# Antibody variants against a ParE-like toxin domain

The target was a ParE-like toxin domain-containing protein from Gammaproteobacteria.

Target sequence: MMKLIIQGLDSIPRYLRKKAKKEALQLSRSPESNRRWKKMHSKKGMIRSKINRSYRLVVCCSDIKTGPYFAMSHAEFDRRYS

Starting Fv, numbered sequentially along each chain: VH: QVQLQESGPGLVKPSETLSLTCTVSGGSSSGSRNYWGWIRQPPGKGLEWIGSIYTNEFTLYNPSLKSRVTISVDTSKNQFSLKMNSMTAADTAVYYCARNDLIEDDDGFYDGRFLFDYWGQGTLVTVSS VL: QSALTQPPSVSGAPGQRVAISCTGSSAKVFDGNNVHWYQQLPRTAPKLLIYGDDKRPSGVPDRFSGSQSGTSASLVITGLQPEDEADYFCQSLDGSGFSTVFGTGTKVTVL

This is the structural model for those sequences.
């Protein structure tokens, strides 16, 4: 069975890493019903989710099934996509 | 078995742009989840990571070089490339391309922790007027 | 701190044990399974020697071993041989999760 690729987990606190993995897995399995993921105005074809107020998870729409998903701080997200 | 080969000019004038290509051969090209990186080594000195590419939409760069580096991939040609603007004598180095492999973690997820398991032979780029 | 600190050189006689330290400024850079070691023989490309702190790729002798603790990692060579004379580099994340740094490098001399 294909397993998900997730990058940048070391940039978020350990206690949030299981949640980030769960968010990615839920989207991969049920992409059309997931309301936690939002389109990104600055980057067409990409979507993001809030892990919490301080951390984000990002994926390209074409990669939802297998990744790569990218976990990052809110500051890094703003730096890359604002 | 994966093989990597750098190609490009060995001499670049100051202020010009370096353009290198890495050609990937061997191994499976279909369904592969390998990523690619560029690393350089000034003569007699240590290794410096330049950047790694996951997709054309997601590339990581060394912060000290980010303003002048672009990495891209052309999967139809099994190639990836490096462009570095505004070259100076300090950029004289051997440039390596490498495979950035994935590591499976304890939960069965794959994570690219910058593992460079196959390297090209390297190409010397000299910046001189 | 962007670079990992290694001793510039270590030496040993054939058959002896040498250890190479790799020290970062933060425990975050040594957060398990993220330190790699490369051997670079003269005039050759680096070769992966140890990955994920302590794992050996196929073909690397078991006299090479790695470990990680706190803000430090170590490469140990037992049974030192003349062909082990090379430069050794550690590598880890830089604490951001989105870039990597190499160590300053250690030249191993076999006496």

Every structure and outcome described here came from a model's prediction, not from an experiment.

## The interface around CDR-H2

Together, VH L60R and VL N34K produced much weaker predicted binding than the starting baseline. VH L60 had only grazed target R80, and VL N34 target D10. The variant could not be placed reliably on the target. An arginine beside target R80 may have been repelled, but neither mutation was tested alone.

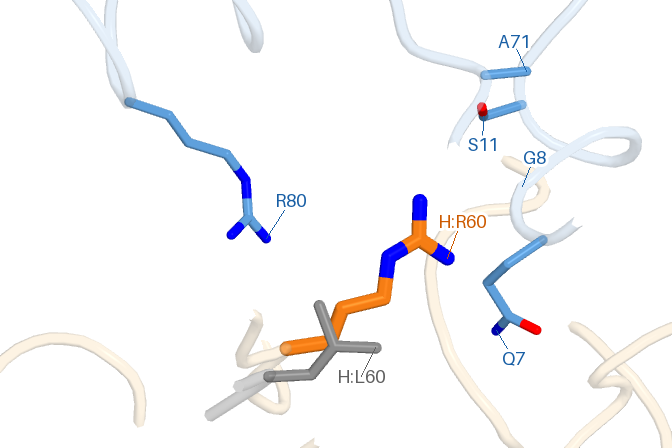
VH L60R near target Q7, G8, S11, A71 and R80, with the old side chain gray, the new one orange and target residues blue. These views use one predicted model apiece and draw its polar contacts as dashes; the discussion ignores those that don't recur across predictions.

With VH Y54K and VH D107Q, modelled binding weakened. VH Y54 had rested against target Q7 and F70, while VH D107 formed salt bridges with target K18 and K21. No dependable pose emerged, and losing either the aromatic ring or the negative charge could have been responsible.

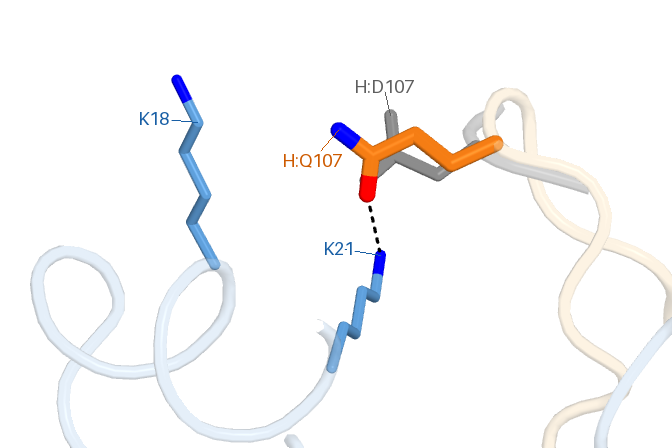
VH D107Q with target K18 and K21.

The variant carrying VH F58K and VH E104M sharply reduced predicted binding. VH F58 had lain against target F70, M72 and R80, and VH E104 had paired with target K3. The pose was again uncertain. Lysine is a poor substitute for a ring on a largely hydrophobic patch, and methionine cannot form a salt bridge, so both were plausible causes.

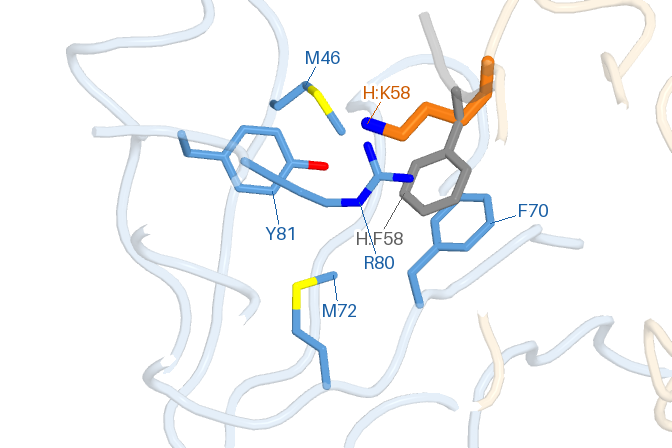
VH F58K, laid onto the earlier design's pose, with target M46, F70, M72, R80 and Y81.

Grafting VH Y35F and VH N56R onto the baseline improved its computed grip. VH F35 met target I5 as the tyrosine had, and neither residue at VH 56 made a lasting contact. The VH T59 backbone lost its hydrogen bond to target R80. Dropping a hydroxyl beside an isoleucine may have helped, but the contacts did not explain the gain. This variant became the baseline.

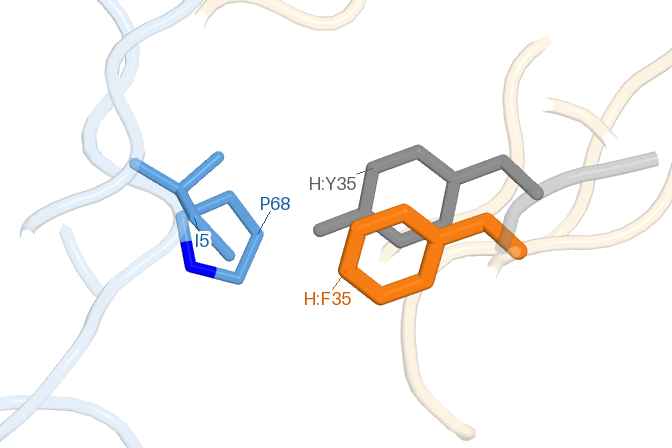
VH Y35F with target I5 and P68.

## CDR-H3, CDR-L3 and their neighbours

In silico, the affinity of the VH D107W variant declined relative to the new baseline. The aspartate had formed a salt bridge with target K21, whereas tryptophan lay against target K18, K21 and K22. Wider contact apparently could not replace a complementary charge among these lysines.

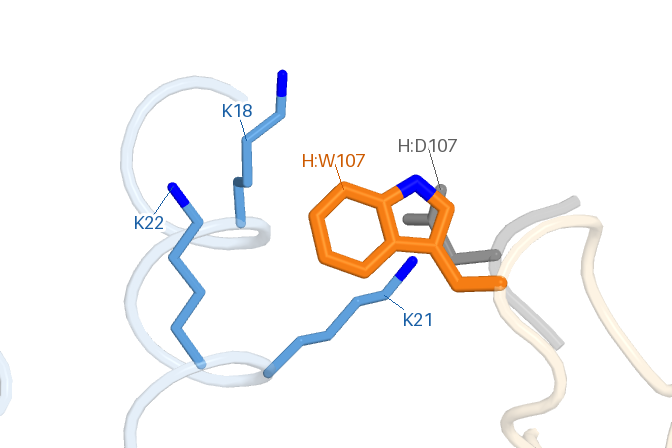
VH D107W with target K18, K21 and K22.

VH F58W with VL S96R rendered the binder less sticky in the model. The larger ring met target M46 and F70, just as phenylalanine did in this baseline. VL S96 had brushed target D10 and S11, but arginine sat near target R79, where repulsion may have contributed.

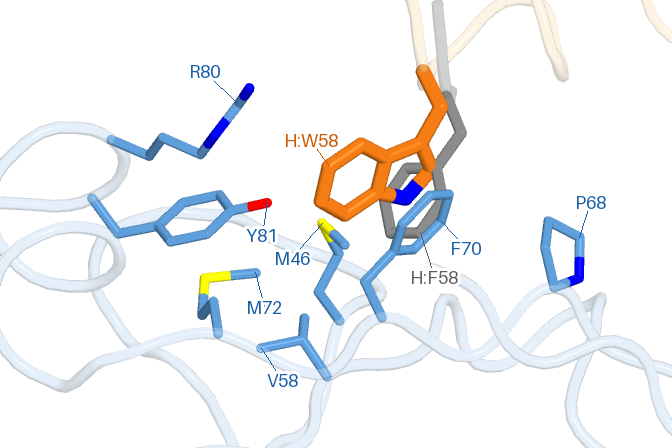
VH F58W with target M46, V58, P68, F70, M72, R80 and Y81.

VH F114Y produced weaker predicted binding. The phenylalanine had made only glancing contact with target Q7, and tyrosine kept no stable contact. So small a change at the interface suggested that this residue might matter more for supporting CDR-H3.

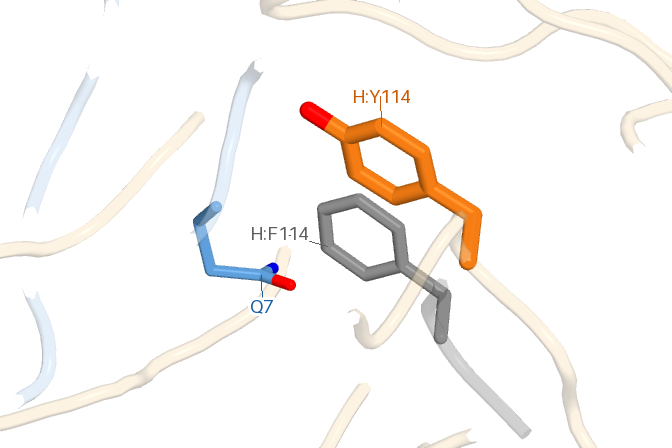
VH F114Y with target Q7.

With VH T55N and VH F114Y together, computed binding also weakened. VH T55 had nestled against target P68, whereas asparagine only skimmed target D63 and P68. VH Y114 again made no lasting contact. Because it was unfavorable alone, the effect of the asparagine remained unclear.

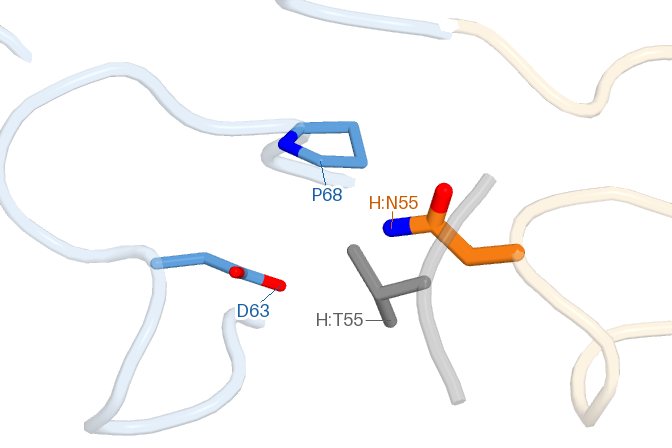
VH T55N with target D63 and P68.

Combining VH D107E with VH F114A greatly reduced modelled binding. Glutamate preserved the packing and salt bridge with target K21, while alanine lost the faint contact with target Q7. Removing a ring that supported the loop was a plausible cause, although the longer acid could not be excluded.

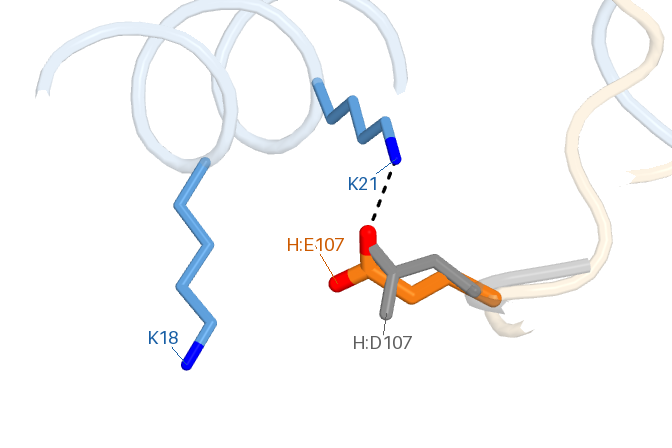
VH D107E with target K18 and K21.

Introducing VL S96V greatly loosened the baseline's predicted grip. Serine had lightly touched target D10 and S11, and valine brushed only the latter. These contacts hardly explained so large a loss, though a small polar residue may suit this edge or the loop's shape.

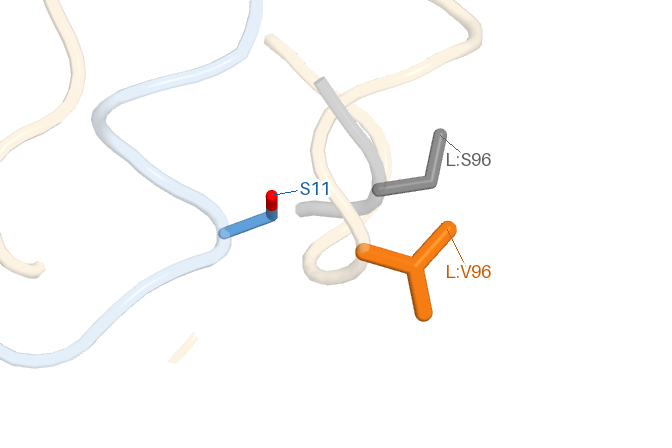
VL S96V with target S11.

The computed affinity of the VL L93G variant fell steeply. Leucine had pressed against target D10, but glycine made no stable contact and the pose shifted. VH D111 gained contacts with target L9 and the D10 backbone, and VH T59 regained its bond to target R80. However, VL D31 lost its salt bridge with target R14. The leucine probably helped seat the light chain against this helix.

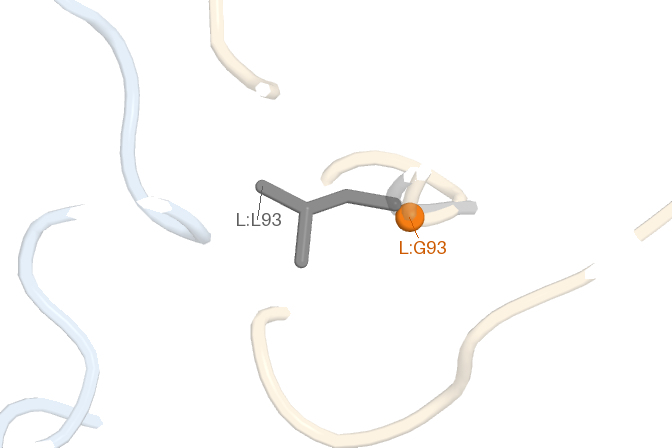
VL L93G, with the old binder laid onto the new pose and no target residue close enough to be drawn.

## The heavy-chain loops along the target's strands

VH S29I with VH D111V made the binder stickier in the model. VH 29 had no persistent target contact before or after. VH D111 had grazed target I6 and Q7, and valine also reached target L9, a hydrophobic setting that may suit it better. Elsewhere, VH F35 gained contact with target F70, VH R56 paired with target D63, and VH T59 recovered its bond to target R80. Neither mutation could be credited separately, and both entered the baseline.

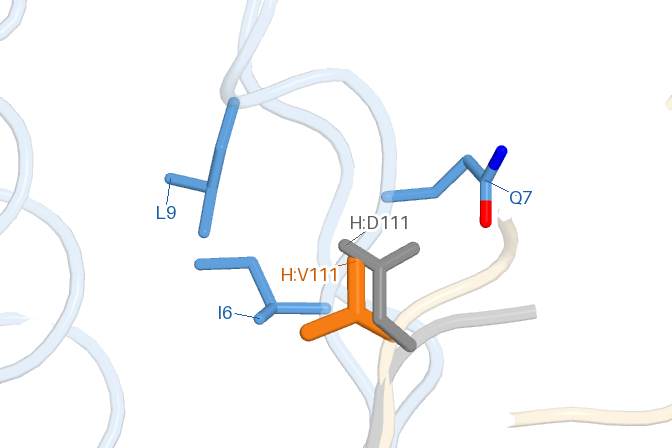
VH D111V with target I6, Q7 and L9.

VH F58I and VL N34Y produced weaker predicted binding than this baseline. VH F58 had spanned target F70 and R80, but isoleucine reached only F70. Neither residue at VL 34 engaged the target consistently. Losing the ring's broad face may have mattered, though it was not isolated.

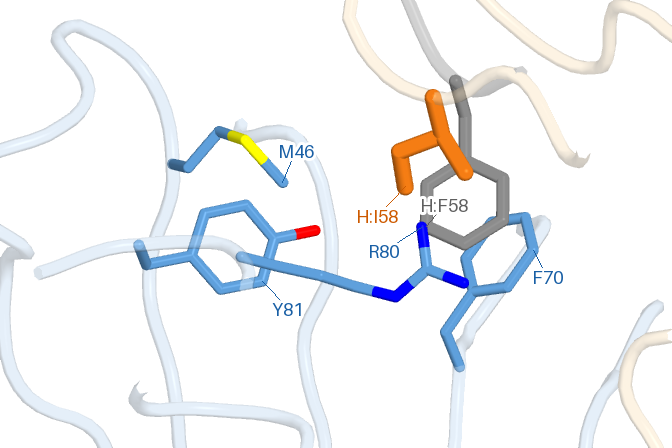
VH F58I with target M46, F70, R80 and Y81.

With VH F35L and VH F109T, modelled binding weakened. At VH 35, contact moved from target F70 to Q7. VH F109 had covered target L4, I6, K21 and L25, whereas threonine retained only L4 and K21, adding a hydrogen bond to the lysine. Nearby contacts rearranged, and VH D107 lost a salt bridge with target K18. A small polar residue probably filled this hydrophobic site poorly, but either mutation could have contributed.

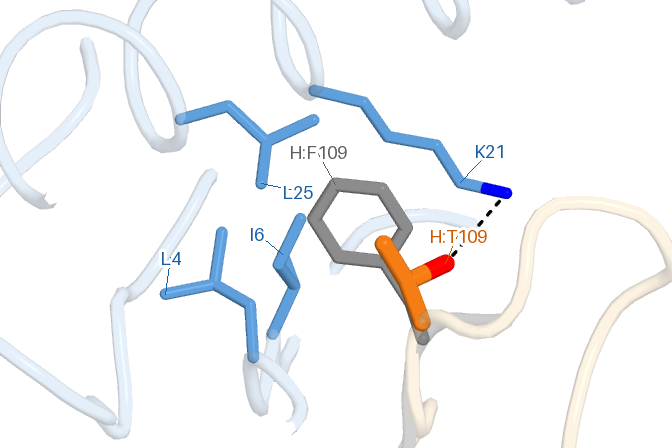
VH F109T with target L4, I6, K21 and L25.

The VH E104D variant greatly improved predicted binding. Both acids lay against target K3 and formed a salt bridge with it. With aspartate, VH G108 gained a backbone hydrogen bond to target L4, VH F109 reached target A24, and VH Y54 gained contact with target Q7. Meanwhile, VH F35 left target F70, VH Y54 left target P68, and VH R56 lost its pairing with target D63. The shorter acid may have let CDR-H3 settle better along the strand. It joined the baseline.

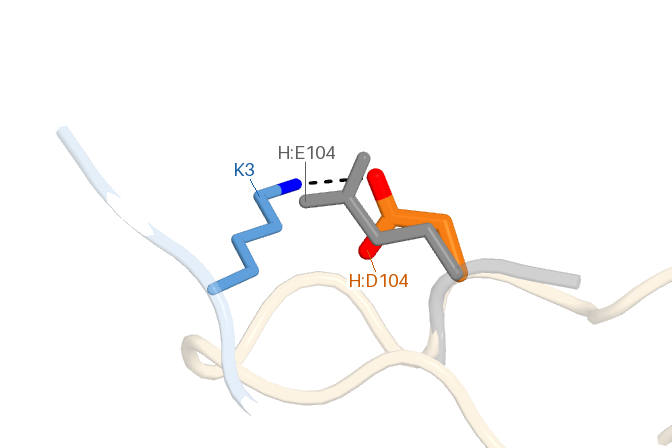
VH E104D with target K3.

Grafting VH D107W and VL L93K onto that baseline greatly loosened its computed grip. Tryptophan gave up the salt bridge with target K21 and found no stable contact. Lysine still lay against target D10, as leucine had, but brought a positive charge near target R17. VH V111 also lost contact with target I6. Both charge changes looked unfavorable, and the tryptophan had already fared worse alone.

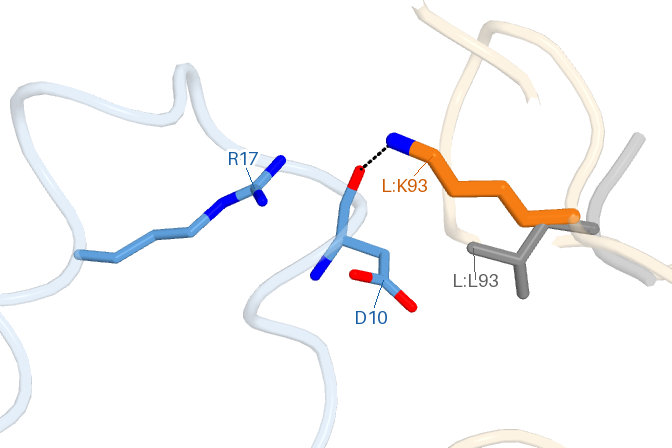
VL L93K with target D10 and R17.

## The whole interface

The best design carried VH S29I, Y35F, N56R, E104D and D111V, with VL unchanged. It was predicted to bind far better than the start, with a confidently modelled interface.

Final sequences: VH: QVQLQESGPGLVKPSETLSLTCTVSGGSISGSRNFWGWIRQPPGKGLEWIGSIYTREFTLYNPSLKSRVTISVDTSKNQFSLKMNSMTAADTAVYYCARNDLIDDDDGFYVGRFLFDYWGQGTLVTVSS VL: QSALTQPPSVSGAPGQRVAISCTGSSAKVFDGNNVHWYQQLPRTAPKLLIYGDDKRPSGVPDRFSGSQSGTSASLVITGLQPEDEADYFCQSLDGSGFSTVFGTGTKVTVL

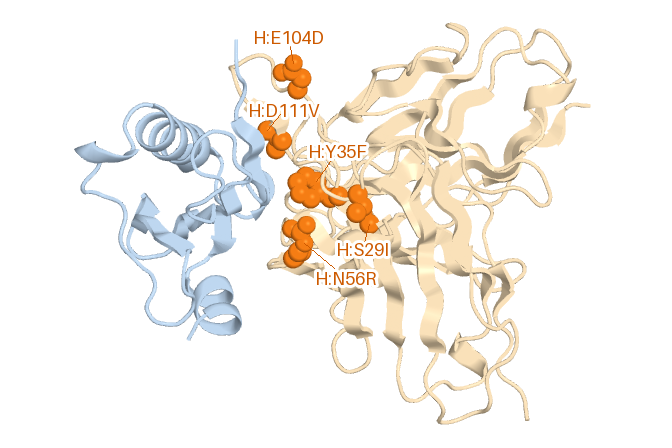
The final complex, with the target pale blue, the binder pale orange and side chains that differ from the start as orange spheres.

The predictions favored a CDR-H3 running along the target's first strand, with VH G108, Y110 and G112 bonding to the backbone of target L4 and I6. Hydrophobic side chains surrounded this pairing: VH F109 on target L4, I6 and A24, VH V111 on target I6 and L9, and VH F35 and L102 on target I5. Aromatic VH Y54 and F58 shared target F70, while VL F98 covered target G8, S11, M72 and E76. Leucine was preferred at VL 93, beside target D10.

Around this core, the models favored complementary charges, notably short acids at VH 104 for target K3 and VH 107 for target K21. VH D105 also paired with target K21, VH E57 with target K43, VH R113 with target D10, and VL D31 with target R14 and R17.

The predictions argued against trading these acids for neutral bulk, shrinking the interface rings or adding positive charge near target R17, R79 or R80, although much of that evidence came from paired mutations. They also favored keeping VH F114 and VL S96, despite how little either touched the target.